The starting design was a 116-residue nanobody modelled against subunit S of a restriction endonuclease from Bacillota. Every gain, loss and tie described here is a computational estimate, as is every structure; none was measured.

Target: MELKQLASIIQGNIPTRIEVSEGVSIETITMQELNYIANVSDDLPVEKHIVVQGDKLNTYSLTQNKDVVVGLSSGKAIVIDNKRANRLILSNLAIIRIKDTNLLDPYYLCWLINNNKAEIRKMQQGTTAVSIIPLSKLKSFDVTLVPIETQRTIGKIDELKRQRDRTTHSIEAKKADVLAQQLMIIYEKESKDGKKRV

Starting design: QVQLQESGGGLVQAGGSLRLSCAASGNIPSNWLLGWYRQAPGKEREFVAGIKQKTPWYADSVKGRFTISRDNAKNTVYLQMNSLKPEDTAVYYCAAAEQNTKDQYWGQGTQVTVSS

Predicted structure:
Amino acid sequence: MELKQLASIIQGNIPTRIEVSEGVSIETITMQELNYIANVSDDLPVEKHIVVQGDKLNTYSLTQNKDVVVGLSSGKAIVIDNKRANRLILSNLAIIRIKDTNLLDPYYLCWLINNNKAEIRKMQQGTTAVSIIPLSKLKSFDVTLVPIETQRTIGKIDELKRQRDRTTHSIEAKKADVLAQQLMIIYEKESKDGKKRV
Amino acid sequence: QVQLQESGGGLVQAGGSLRLSCAASGNIPSNWLLGWYRQAPGKEREFVAGIKQKTPWYADSVKGRFTISRDNAKNTVYLQMNSLKPEDTAVYYCAAAEQNTKDQYWGQGTQVTVSS
Repeated sequence: MELKQLASIIQGNIPTRIEVSEGVSIETITMQELNYIANVSDDLPVEKHIVVQGDKLNTYSLTQNKDVVVGLSSGKAIVIDNKRANRLILSNLAIIRIKDTNLLDPYYLCWLINNNKAEIRKMQQGTTAVSIIPLSKLKSFDVTLVPIETQRTIGKIDELKRQRDRTTHSIEAKKADVLAQQLMIIYEKESKDGKKRV
Repeated sequence: QVQLQESGGGLVQAGGSLRLSCAASGNIPSNWLLGWYRQAPGKEREFVAGIKQKTPWYADSVKGRFTISRDNAKNTVYLQMNSLKPEDTAVYYCAAAEQNTKDQYWGQGTQVTVSS
């Protein structure tokens, strides 16, 4: 079944069309934050804001809890939680807002998108170093509707795996830092006169 | 149909505080944008503060001085205005915007006057 039959697909705001010098500051969802949440990058996201007109605030593409947000260059997806609701998205991202969560589970859809590399490559039309998914191709994404209980099970397991993988990687990085520190202490202790070689 | 009624306006000296209330005639879902706007004489209406669920937004001119909050049980939104300046003198309007249709509902306004 095509995704457009199951969800509304909303492209992010074009920054040059909405940004103003004085107005209301809104936090955005960045590609950096998406990549961090999706375990594509270990770089901690930097909070980013854009100033927009306050009286047009309800016209902008803002996230909602349980939205699936997709990076149009990476083809990677995340599910928006309550902490990330009401964030502005920019035109490098798209929101997939599911019409009926009893028919399509957002975590299952997120898993499908992140684990269907062949279909993602077909959606990317670029011939340069940067490939962009057209919104029309995302709307035509094929969704296999298995029973909703199976979808929820897959979605829960994928979310738990994502959280576990992030925690494990963080621990291993800290262990590596501690070991590097210990080696430097040994080196400095064994060096005569405490002088460093250059 | 949603009807909004502001209260709590009045005359206050500069540096003082005032709390505005906006009562709604019906239940307003938390995912609607609730907000305060103001209009000074001879000026266009401007955004002051808004809230959607637990996320607040403020105009730069009031950030740090004004606080928007919501009491869902009372179906009421508040604007706590501290460190008031003469430039804050205006009619203050409460507004609600429906999430899907973006239809807007407005109160009748309450006067706030800040004297030197």

With each chain numbered sequentially, the nanobody sat against a short target helix and its neighbouring strand and loops. In CDR2, K52, Q53 and T55 hydrogen-bonded to target N86, while W57 lay against target V24, I26, L57 and N86. L33 in CDR1 packed on target L57 and N58. In CDR3, A97 and K102 also met target N58, and K102 reached target T59. From the framework, Y37 touched target D55, F47 covered target V24 and G54, and D60 made a backbone hydrogen bond with target G23. Each variant was built on the best design so far, the incumbent.

The first variant, K54T, showed a predicted gain in binding over the starting design. Neither lysine nor threonine at this CDR2 position touched the target steadily, and binder Y37 lost its packing on target D55, so the contacts did not explain the gain. The swap was kept.

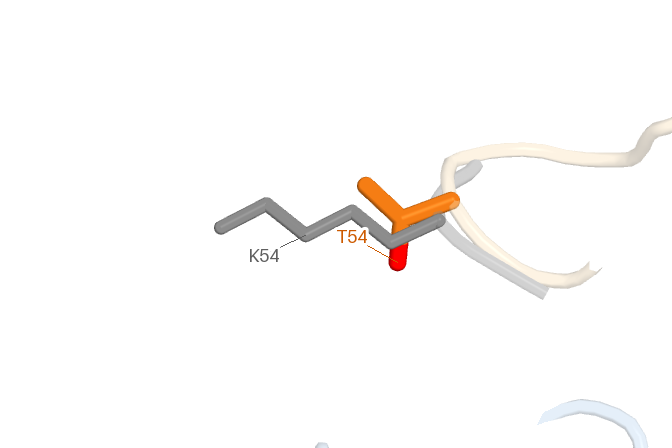
K54T, with no target residue near enough to draw; close-ups show old side chains in gray, new ones in orange and target residues in blue. Here and below, any dashes link polar atoms that lie close in one sampled model; some don't hold up in repeat predictions, and the text doesn't count them.

L33V+Y58F was predicted to render the binder far less potent than the incumbent, and no reliable pose emerged. Binder L33 had packed on target L57 and N58, whereas binder Y58 in CDR2 had only grazed target G23 and V24. The shorter valine may have fallen short of the helix, though the loss of the tyrosine hydroxyl could not be cleared of blame.

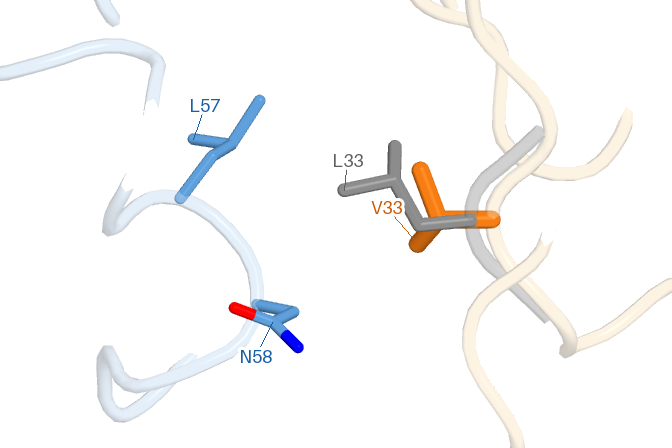
L33V overlaid on the incumbent's pose, with target L57 and N58.

Relative to the incumbent, P56T+T101Y strengthened the modelled association. Position 56 in CDR2 made no steady contact before or after. In CDR3, Y101 formed a hydrogen bond from its backbone to target N58, which T101 had lacked. Elsewhere, binder Y37 regained target D55, K52 added a hydrogen bond to target N86, and Q99 bonded to the backbone of target L57. Binder F47 lost a backbone bond to target D55, and K102 lost its bond and packing with target N58. This suggested a resettling of the loops, attributable to neither swap alone. Both were carried forward.

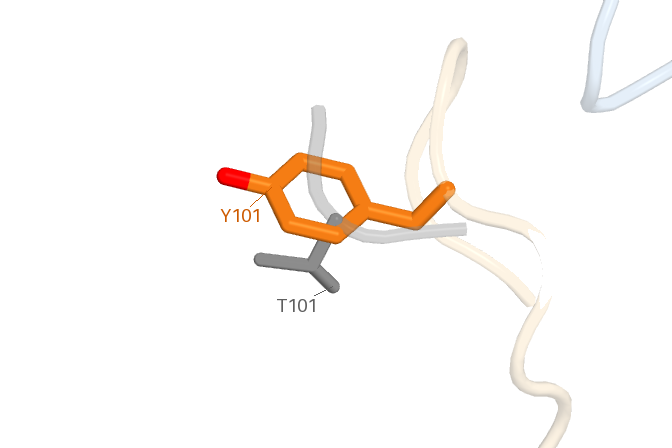
T101Y, with the earlier binder overlaid on the new pose and no target residue near enough to draw.

K52T+Q53H was computed to be strongly affinity-reducing, and the complex could not be placed with confidence. Both original CDR2 residues had hydrogen-bonded to target N86, with K52 also packing against it. An asparagine amide needs well-positioned partners, which the shorter threonine and stiffer histidine may not have supplied.

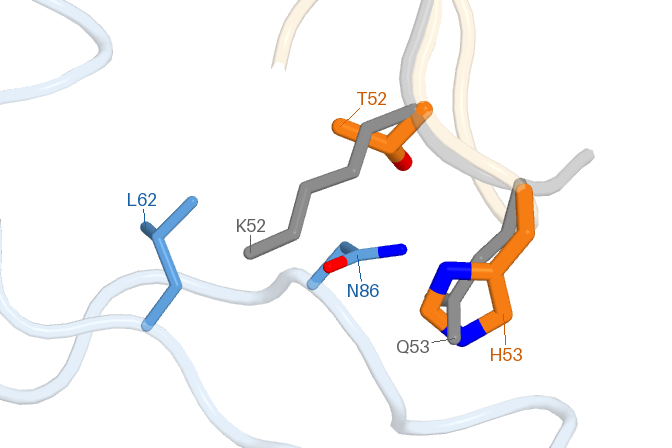
K52T+Q53H overlaid on the incumbent's pose, with target L62 and N86.

W57I made for a far worse predicted binder, with no dependable pose. The tryptophan had spanned target V24, I26, L57, L62 and N86. Isoleucine is also hydrophobic, so the single swap suggested that this patch needed the breadth of the indole ring.

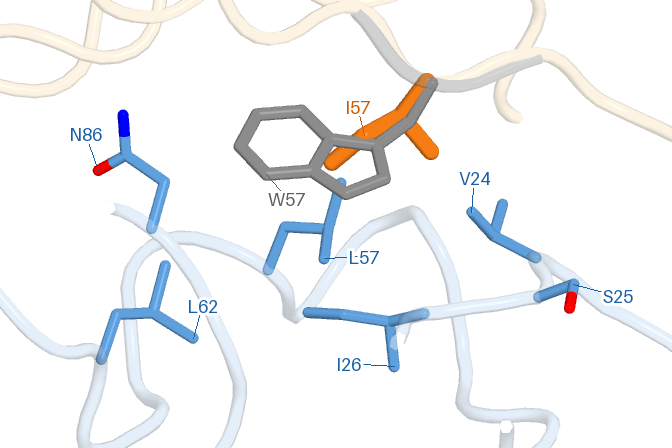
W57I overlaid on the incumbent's pose, with target V24, S25, I26, L57, L62 and N86.

The T55K variant was predicted to engage the target far less strongly than the incumbent did. Lysine still packed on target N86 and gained a salt bridge with target E27, but gave up threonine's hydrogen bond to N86. An exposed ion pair, competing with water, was apparently a poor exchange for that short hydroxyl bond.

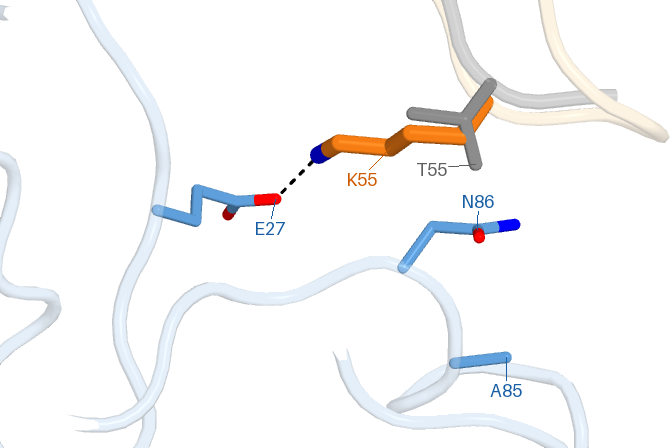
T55K with target E27, A85 and N86.

For A97K, computed binding was roughly at parity with the incumbent. Alanine had packed on target N58, which lysine only brushed. Binder K52 traded a hydrogen bond to target N86 for one to target N58, and Y101 picked up contacts with target D55, while Y37 lost target D55 and W57 lost target L62. These changes seemed to cancel, and alanine stayed.

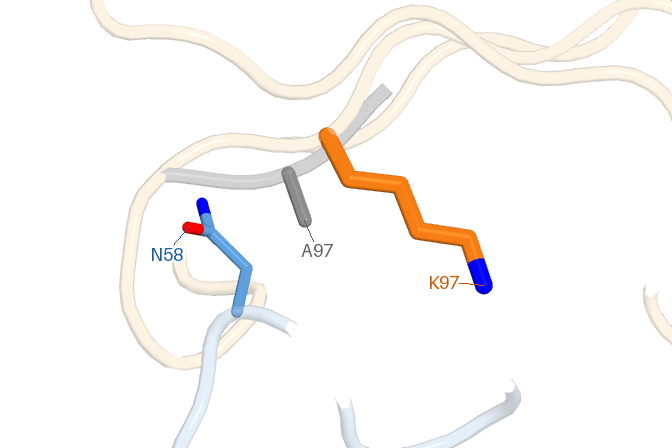
A97K with target N58.

K52T+W57K was expected to leave the binder much less potent, and yielded no trustworthy pose. It replaced one partner of target N86 and put a charge where tryptophan had covered nonpolar side chains. Since replacing binder W57 alone had already been costly, this variant said little about K52T.

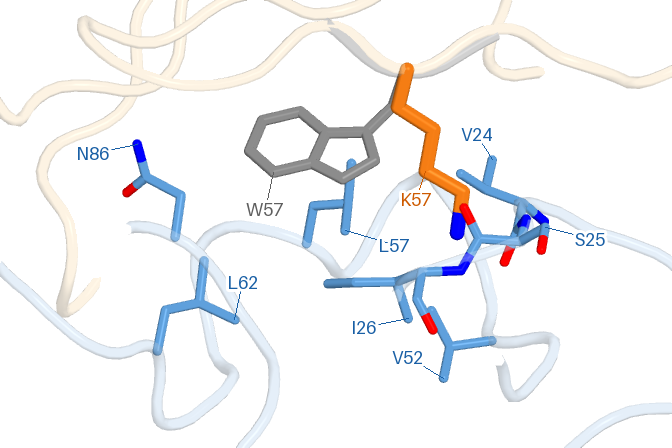
W57K overlaid on the incumbent's pose, with target V24, S25, I26, V52, L57, L62 and N86.

Q99Y weakened the predicted association. This CDR3 glutamine had hydrogen-bonded to the backbone of target L57, N58 and Y60 and packed on target N58 and L62. Tyrosine instead lay against target Q64 and R97, bonding to the latter. A slender amide can satisfy several backbone groups at once, a role the bulky ring apparently could not fill.

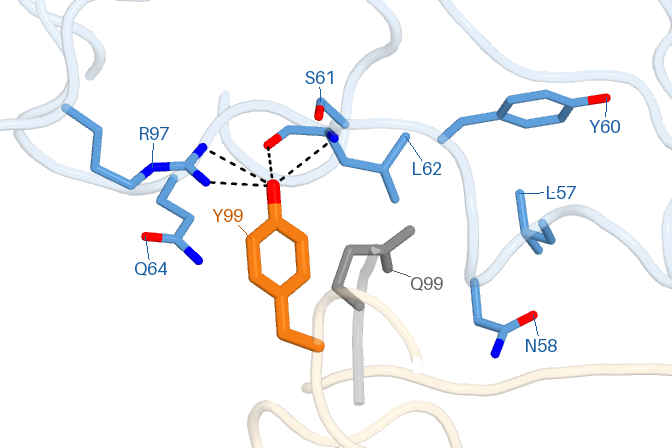
Q99Y with target L57, N58, Y60, S61, L62, Q64 and R97.

T55S+D103T was about affinity-neutral in the model and was not adopted. Serine preserved both the hydrogen bond and the packing with target N86, and binder position 103 in CDR3 had no steady contact either way. Alongside T55K, this suggested that the hydroxyl mattered more than threonine's methyl group.

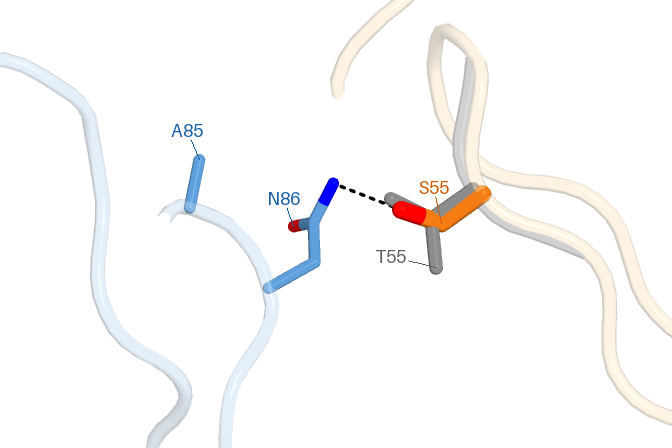
T55S with target A85 and N86.

L33S+N100S made for a much poorer predicted binder, whose placement was uncertain. Binder N100 in CDR3 had bonded backbone to backbone with target N58, which serine could in principle also do. The likelier cause was exchanging leucine's packing on target L57 and N58 for a small polar group, although the swaps were not separated.

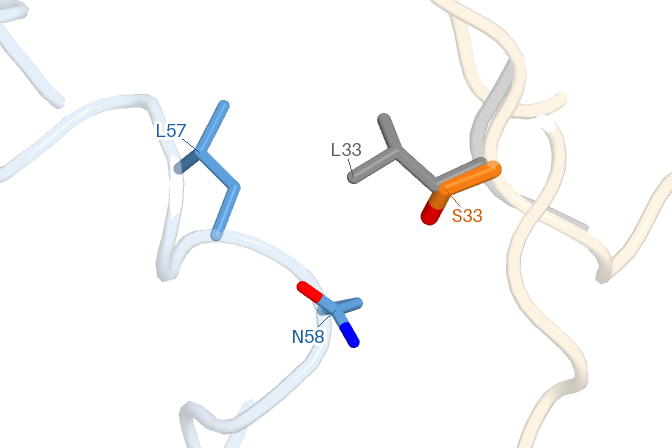
L33S overlaid on the incumbent's pose, with target L57 and N58.

The W57L+Y101R variant was computed to engage the target much less strongly than the incumbent. Arginine kept the backbone bond to target N58. Leucine still touched target V24, I26 and L57 but no longer reached L62 or N86, and binder T55 lost its bond to target N86. As with W57I, reduced coverage was a plausible cause, though arginine may have contributed.

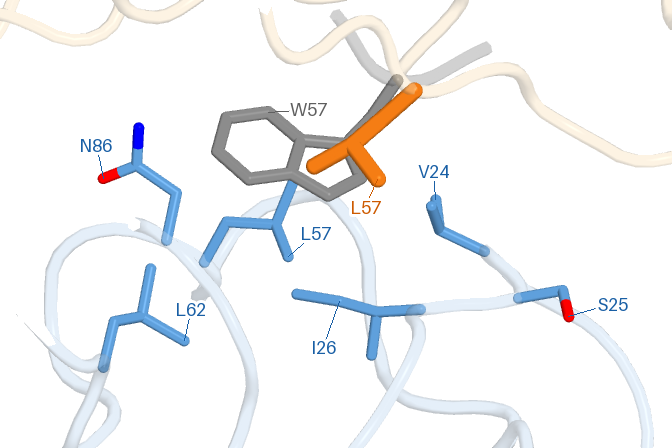
W57L with target V24, S25, I26, L57, L62 and N86.

For T55R+Y101W, the predicted result was a loss of binding. Like lysine before it, arginine paired with target E27 and packed on N86 without bonding to it; it also approached the like charge of target R87. Tryptophan packed on target N58 but lacked tyrosine's backbone bond. Binder D60, E98 and Q99 gained hydrogen bonds to target G23, N58 and T59, respectively, while L33 lost target L57, Y37 lost target D55 and K52 lost a bond to target N86. Weaker bonding around that asparagine may again have been costly.

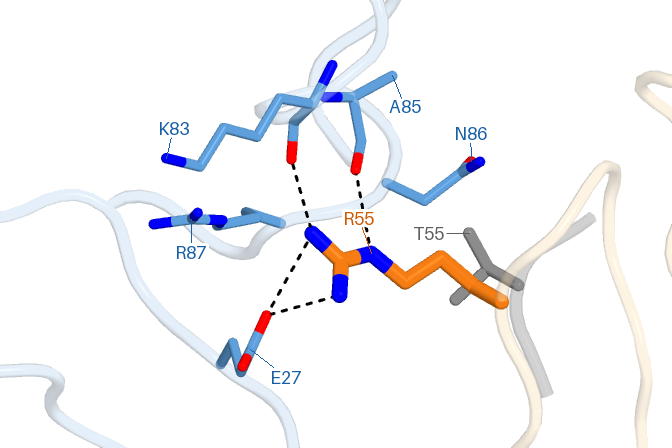
T55R with target E27, K83, A85, N86 and R87.

K52E+Y58L was predicted to make the binder far less potent, leaving no convincing pose. Binder Y58 had merely skimmed target V24, so suspicion fell mainly on K52E: glutamate reverses the charge and cannot donate side-chain hydrogen bonds to target N86 as lysine can.

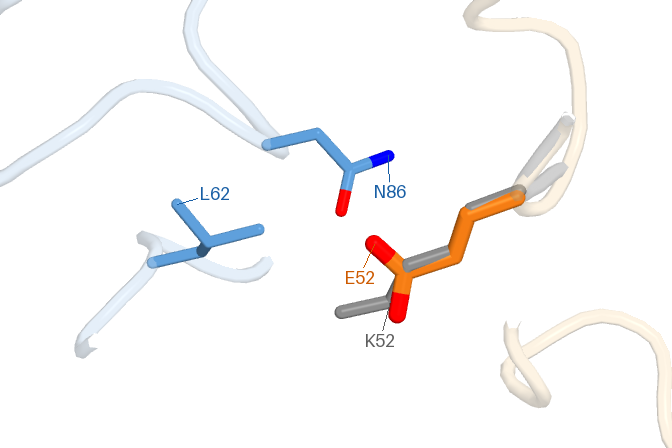
K52E overlaid on the incumbent's pose, with target L62 and N86.

N100T left the modelled association essentially unaltered. Threonine retained the backbone bond with target N58 and added packing on target S61, while binder Q104 came to rest on target N58. A main-chain bond can plausibly tolerate such a change of side chain. The incumbent stood.

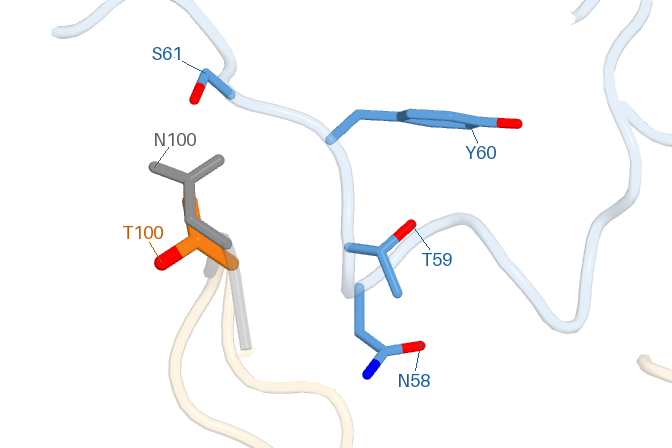
N100T with target N58, T59, Y60 and S61.

L33F+N100H was affinity-reducing by computation. Phenylalanine still packed on target L57 and N58, and histidine kept the backbone bond with target N58. The contacts therefore offered no explanation, although either ring may have fitted less comfortably.

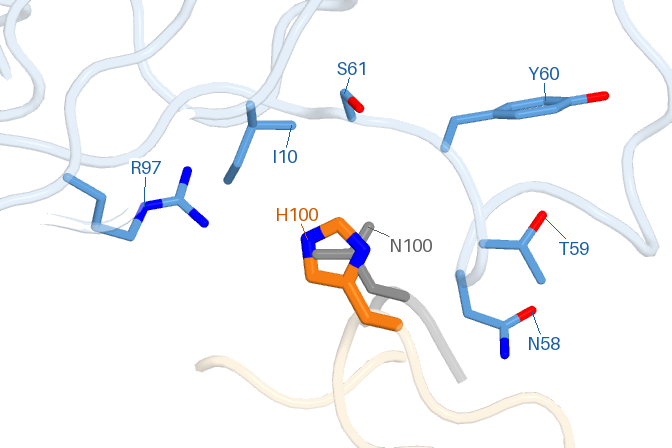
N100H with target I10, N58, T59, Y60, S61 and R97.

K102P+Q104K made for a better predicted binder. Proline, like the lysine it replaced, only lightly touched target N58 and T59. Binder position 104 exchanged a hydrogen bond to target N58 for one to the backbone of target D55. Proline may have stiffened CDR3, and lysine may have suited the nearby acidic residue, but their shares could not be separated. Both were kept.

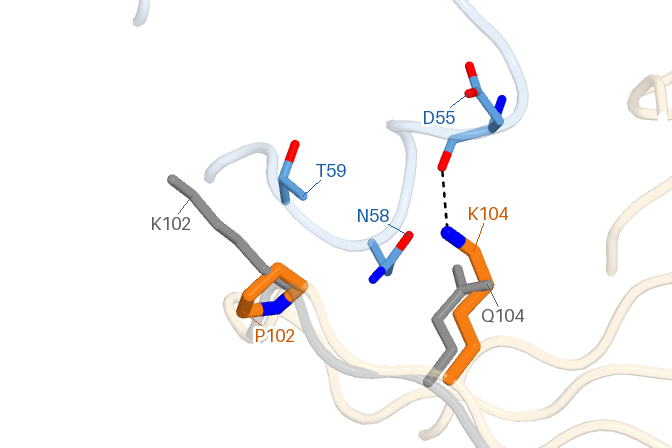
K102P+Q104K with target D55, N58 and T59.

The best design overall thus carried K54T+P56T+T101Y+K102P+Q104K. It was predicted to bind far better than the start, with a confidently modelled interface.

Final design: QVQLQESGGGLVQAGGSLRLSCAASGNIPSNWLLGWYRQAPGKEREFVAGIKQTTTWYADSVKGRFTISRDNAKNTVYLQMNSLKPEDTAVYYCAAAEQNYPDKYWGQGTQVTVSS

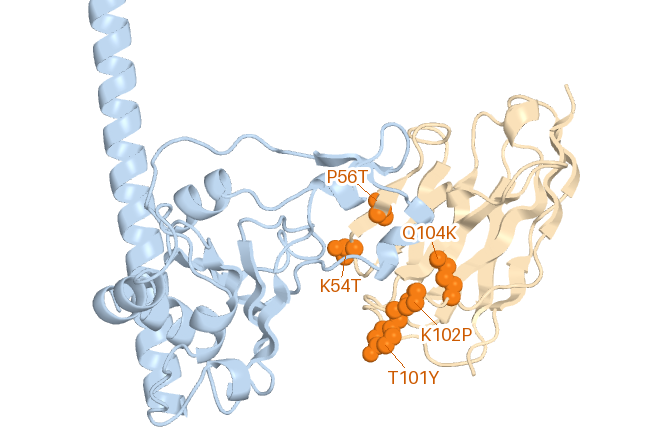
The final complex, with the target in pale blue, the binder in pale orange and side chains that differ from the start as orange spheres.

The predictions favored a broad aromatic residue, W57, over the target's V24, I26, L57 and L62, with a mid-sized aliphatic L33 against target L57 and N58 and framework Y37 and F47 alongside. Around target N86 they favored hydrogen-bonding partners: K52, Q53 and a small hydroxyl residue at 55. In CDR3 they favored the Q99 amide against the target backbone, main-chain bonds from positions 100 and 101 to target N58, and K104 paired with P102. The evidence for L33, K52 and Q53 came only from paired swaps. Changes to avoid were shrinking W57, placing a ring at 99, and trading the hydroxyl at 55 for a long basic side chain. The predicted gains all came from swaps at lightly engaged or non-contacting positions, with the central contacts preserved.